User: The target is a bacterial Fe-S cluster protector protein: MAEVTCARCEKVGPALDHLPMAGARGTLVRSRICVPCWELWVEESKLLINHHGIEVADPQQRKRLYPIMAEFLKLPEL
The starting binder is a nanobody, numbered sequentially along its chain: QVQLAESGGGLVQPGGSLRLSCSASGGLSNAYYAGWYRQAPGKQRELVASIGFNKSGKTNYADSVKGRFTISRDNVEKRVYLEMNNLKPEDTAVYYCNALVRWAEYWGQGTQVTVSS

The two are predicted to dock like this:
Amino acid sequence: MAEVTCARCEKVGPALDHLPMAGARGTLVRSRICVPCWELWVEESKLLINHHGIEVADPQQRKRLYPIMAEFLKLPEL
Amino acid sequence: QVQLAESGGGLVQPGGSLRLSCSASGGLSNAYYAGWYRQAPGKQRELVASIGFNKSGKTNYADSVKGRFTISRDNVEKRVYLEMNNLKPEDTAVYYCNALVRWAEYWGQGTQVTVSS
């Protein structure tokens, strides 16, 4: 299993073995984020989506989550 | 990884009904939304219906199917359905299940629906 020094937790951990999402954002996450920290974002994003009633199918509403994701994962914004 | 599989397509006369089902290996509990697209020969794939997996569960429909088609999901979030009533020849297409699960988008292989006399 490949490993990564995670940008969020700063520990060496298992790398994602596939693109977790499409495009450059997915490439960035796979290169910088360990599996456990990605799982934390998946859970946090579900809470945010439900609390704020975000319609993720709408691209304008979806893109509002990207700055929050970058802050949560300690990644640069794209 | 999620694999989506459609079932329920077939040949039906105009005015008839079909129920499409989409199953997901690994489940849909982590989905943000799911939906149905269709593609007729020589045409672009188009959205037919979508359903959100947030607490509001908002549905959306293409204008051409409003009042005739109903999207739904099961209580344990393992399947998505498309009830198609009052079918017309222009509904003839390959129907694809689609879902966004854990930020990744997945597509099924498609199921043929043919509406013909």
Where does it sit?

Expert: On a largely helical surface including target W38, V42, K46, I49 and R62, and a loop spanning G53 to A57. All structures and binding outcomes here are computed predictions, with no affinity measurements behind them.

User: Binder K58, in CDR2, rests against target E55. Is predicted binding gained or reduced with K58→R?

Expert: Neither; it's about unchanged. Arginine also rests on E55, so either long, positive side chain seems to serve. K58 stays.

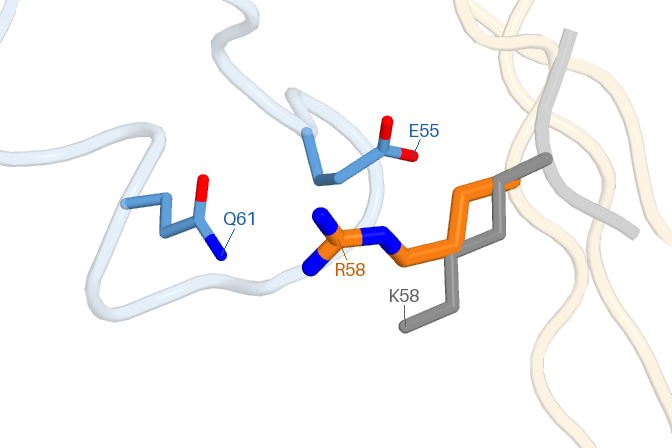
K58→R near target E55 and Q61, with the old side chain gray, the new one orange and target residues blue. Throughout, dashed lines are the polar contacts of just the one model drawn; the description keeps to bonds found in a majority of the models.

User: Y32, in CDR1, hydrogen-bonds to target S45 and touches I49 and V56. Which is predicted to bind more tightly, Y32→F or the starting design?

Expert: The mutant, which becomes the current lead. Phenylalanine gives up the hydrogen bond, keeps I49 and V56, and adds K46. This greasy patch probably suits a ring without a hydroxyl.

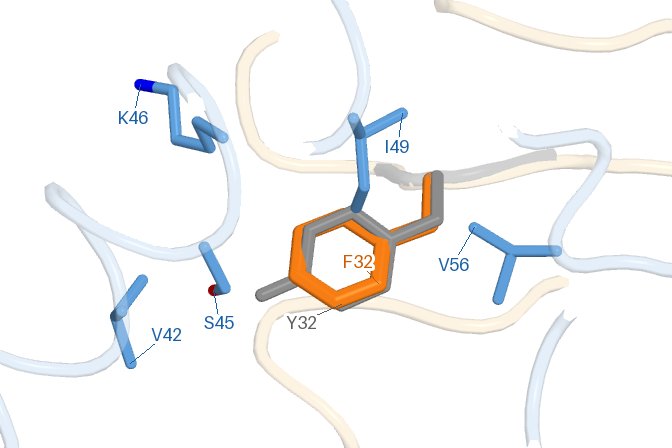
Y32→F among target V42, S45, K46, I49 and V56.

User: S29, in CDR1, has no lasting target contact. After S29→D, should the binder bind more or less avidly?

Expert: Apparently neither. Aspartate finds no steady partner either, and the edit is set aside.

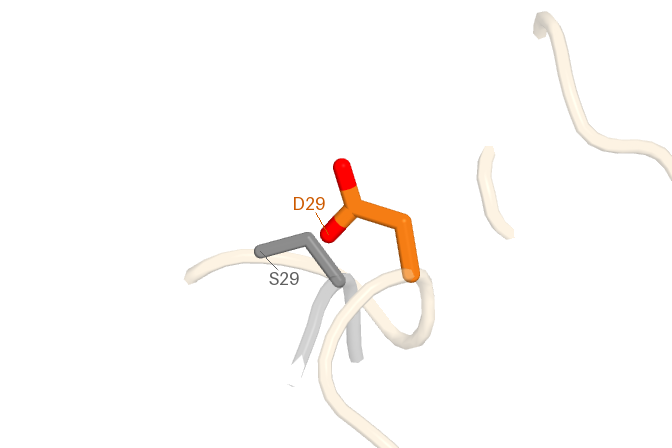
S29→D, with no target residue near enough to draw.

User: L100, in CDR3, grazes target V56 and R62. Does L100→I raise or lower predicted binding?

Expert: It lowers it. Isoleucine packs against V56 and binder N54 gains target N50, but binder Y33 loses V56 and its hydrogen bond to R62, and binder W103 loses R62. Branching nearer the backbone may disturb these aromatic neighbours.

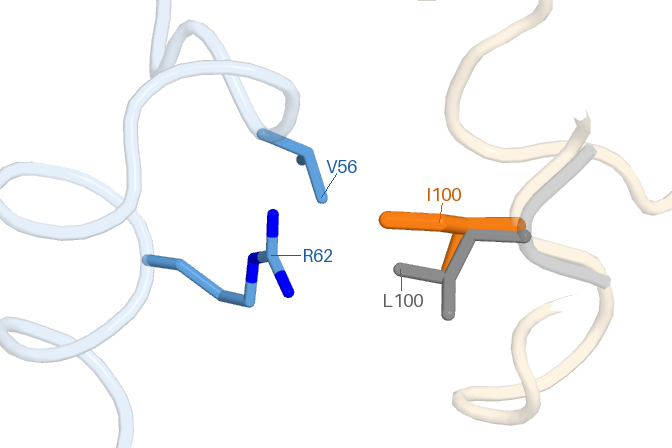
L100→I beside target V56 and R62.

User: One mutant pairs S29→D, at that contact-free serine, with R102→A in CDR3, where arginine leans on target V42. Is it or the current lead modelled as tighter?

Expert: The mutant, so both edits enter the current lead. A102 retains V42 and D29 brushes K46. Binder Q1, N30 and F32 gain packing on target H18, V42 and S45, respectively. Since S29→D alone changes little, removing the bulky arginine probably helps, perhaps by letting the loops settle closer.

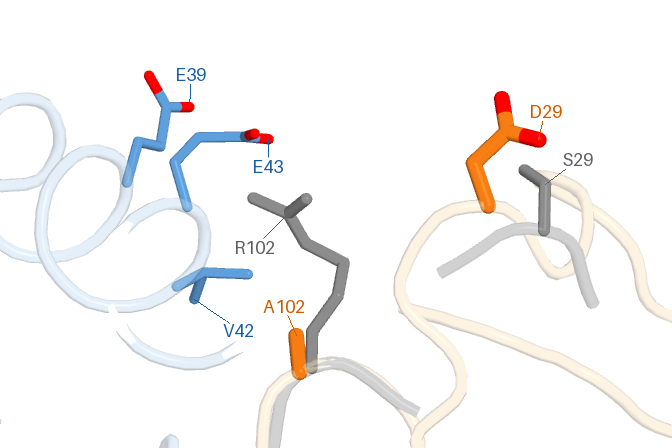
R102→A and S29→D, with target E39, V42 and E43.

User: In CDR2, G52 has no stable contact, while K55 packs against target N50 and hydrogen-bonds to it through the backbone. Is binding expected to be more or less avid after G52→A with K55→G?

Expert: Less avid, it seems. A52 just reaches E55, and G55 keeps the backbone bond but not the packing. Binder S56 also loses its hydrogen bond to E55. Either edit could be responsible.

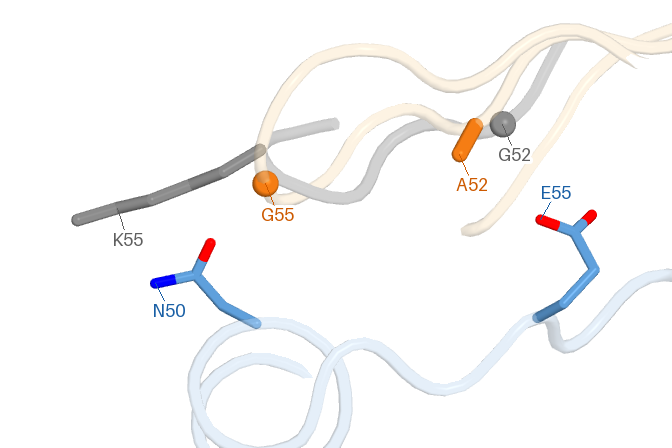
G52→A and K55→G near target N50 and E55.

User: In CDR1, D29 brushes target K46, while N30 hydrogen-bonds to it and touches V42. Is predicted binding gained or reduced with D29→P plus N30→L?

Expert: Greatly reduced. Neither new residue holds a contact. Binder F32 gains K46, and binder N60 replaces S56 in bonding to E55. Losing asparagine's hydrogen bond and stiffening the loop with proline could both contribute.

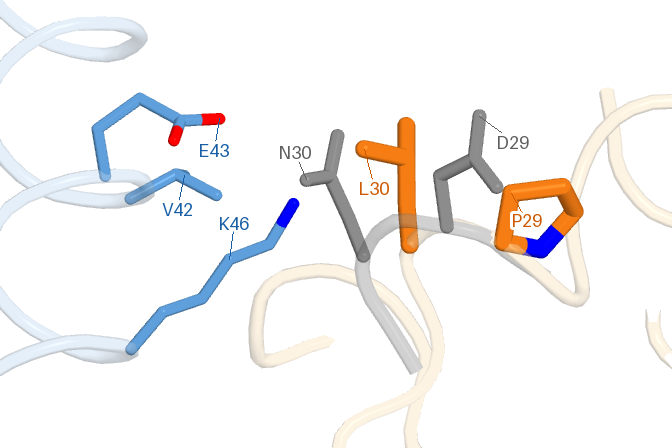
D29→P and N30→L, with target V42, E43 and K46.

User: Take K55→G alone, at the lysine that packs and backbone-bonds against target N50. Do the predictions favor this mutant or the current lead?

Expert: The current lead. The backbone bond survives, but the packing goes. This edit is harmful even without G52→A, probably through that lost contact or a floppier loop.

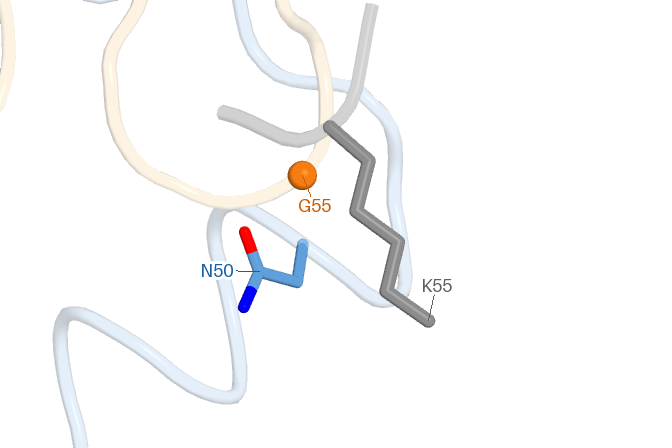
K55→G beside target N50.

User: N54, in CDR2, touches target I49 and hydrogen-bonds to the I54 backbone; L100 skims V56 and R62. After N54→Y with L100→N, is modelled binding more or less avid?

Expert: Far less avid, and the binder shifts position. Y54 lies against K46 and I49 without the backbone bond, and N100 has no steady contact. Binder N30 loses V42 and K46, and Q1 loses H18, despite new contacts from binder F32, Y33 and S50. Tyrosine's bulk may force the shift, but the edits aren't separated here.

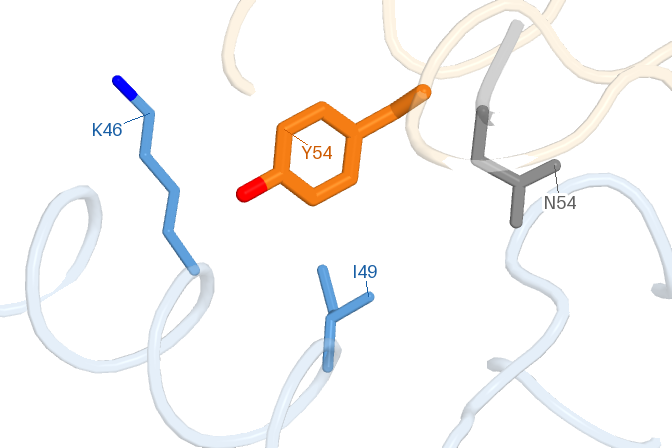
N54→Y near target K46 and I49, with the old binder overlaid on the new pose.

User: With N54 touching I49 and bonding to the target backbone, does N54→P strengthen or weaken predicted binding?

Expert: It weakens it. Proline keeps I49 but cannot donate a hydrogen bond, and binder S56 loses its bond to E55. Asparagine probably helps fasten CDR2 to this target loop.

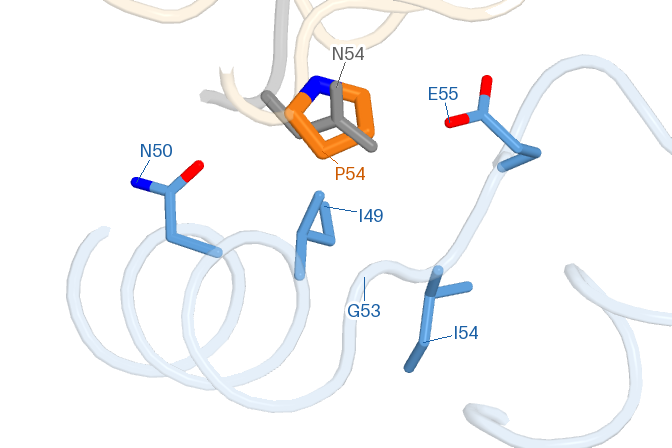
N54→P among target I49, N50, G53, I54 and E55.

User: F32 sits against target S45, I49 and V56. Which should bind more tightly, F32→W or the current lead?

Expert: The current lead, by a wide margin. Tryptophan touches the same residues and binder L100 gains R62, but binder N30 loses V42, N54 loses I49, and Y33 loses its bond to R62. The larger ring likely crowds its neighbours.

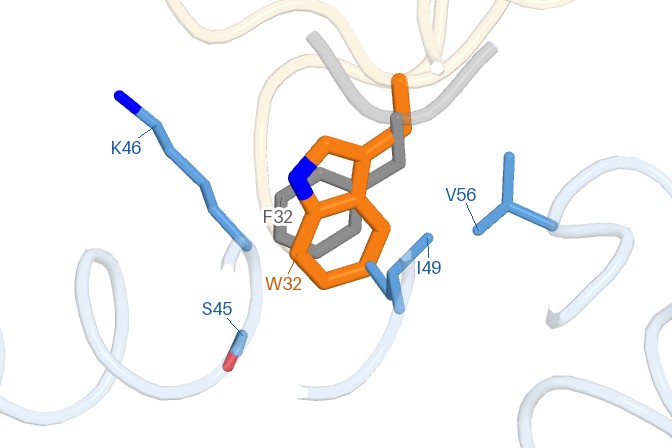
F32→W among target S45, K46, I49 and V56.

User: A102 contacts target V42. After A102→S, is binding expected to be more or less avid?

Expert: Apparently neither. Serine keeps V42, suggesting small size matters more than polarity here. Alanine stays.

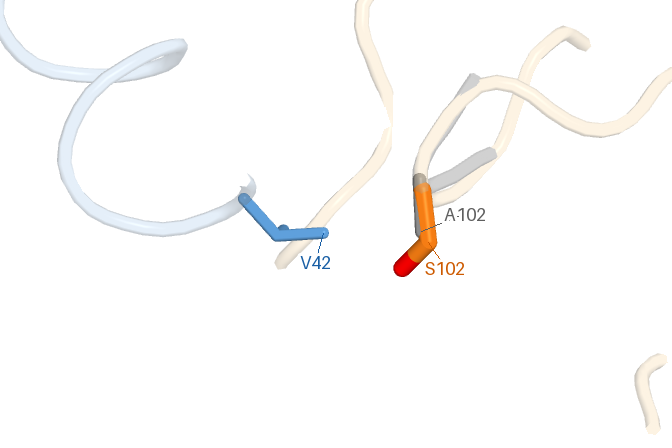
A102→S beside target V42.

User: D29 lightly touches target K46. Is predicted binding gained or reduced with D29→R?

Expert: Neither, so D29 remains. Arginine forms a salt bridge with target E43 but also approaches the positive K46. These effects may cancel, or this peripheral position may matter little.

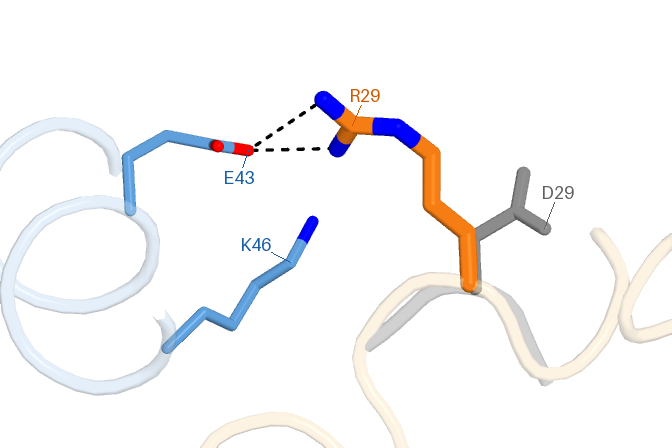
D29→R near target E43 and K46.

User: Consider L100→N alone, replacing the leucine that skims V56 and R62. Is the mutant or the current lead predicted to be tighter?

Expert: The current lead. Asparagine makes no lasting contact, and binder W103 loses target Y66. With isoleucine also faring worse, leucine's shape as well as its greasiness seems to support the neighbouring contacts.

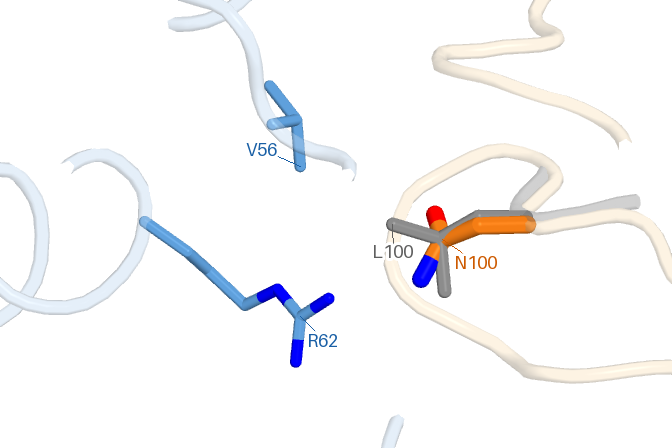
L100→N near target V56 and R62.

User: N30 touches target V42 and hydrogen-bonds to K46. After N30→G, is computed binding more or less avid?

Expert: Less avid, it seems. Glycine only grazes K46, and losing both the hydrogen bond and the V42 packing probably explains the drop.

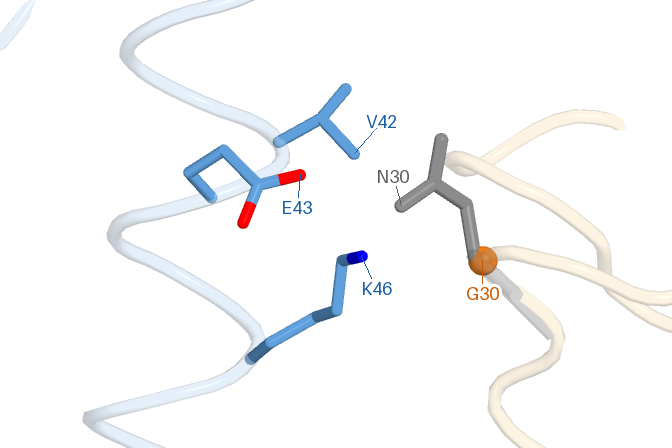
N30→G near target V42, E43 and K46.

User: And does N30→V, replacing that same partner of V42 and K46, raise or lower predicted binding?

Expert: It lowers it. Valine holds no contact, and although binder F32 gains K46, binder A104 loses its backbone bond with target P20. Like glycine and leucine, valine lacks a side-chain acceptor for K46, the likely common problem.

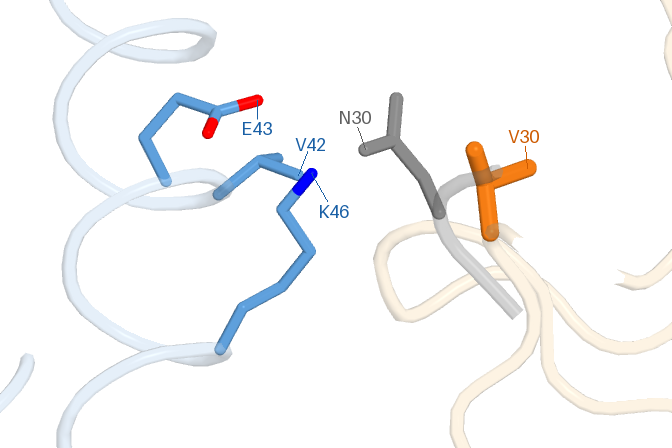
N30→V near target V42, E43 and K46.

User: Which design comes out best overall?

Expert: The one carrying S29→D, Y32→F and R102→A, predicted to bind far better than the start: QVQLAESGGGLVQPGGSLRLSCSASGGLDNAFYAGWYRQAPGKQRELVASIGFNKSGKTNYADSVKGRFTISRDNVEKRVYLEMNNLKPEDTAVYYCNALVAWAEYWGQGTQVTVSS

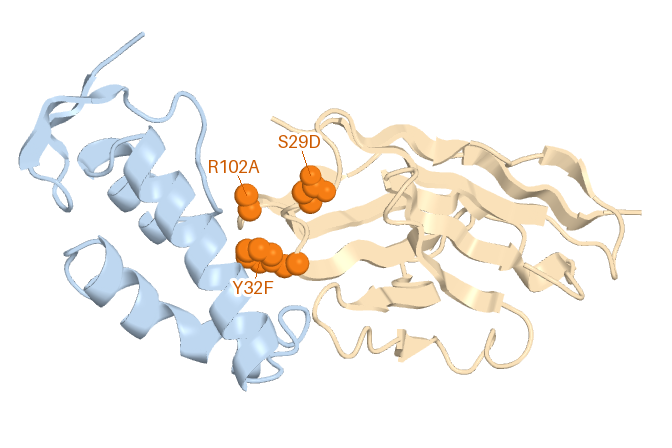
The final complex, with the target pale blue, the binder pale orange and side chains differing from the start as orange spheres.

User: What does this target want from a binder?

Expert: The predictions favor phenylalanine at binder position 32, against target I49 and V56, and a small residue at 102, beside V42. They favor keeping N30 for its bond to K46, N54 for its bond to the I54 backbone, K55 against N50, and L100 as a likely support for Y33 and W103.

Those two aromatics are never edited, but look central: Y33 meets target V56, A57 and R62, while W103 fills a mostly hydrophobic pocket including M21, W38, W41, L65, Y66 and M69. Position 29 tolerates serine, aspartate or arginine, and 58 takes lysine or arginine.

The predictions argue against extra bulk at 32, glycine at 55, isoleucine or asparagine at 100, and side chains that give up the hydrogen bonds at 30 and 54.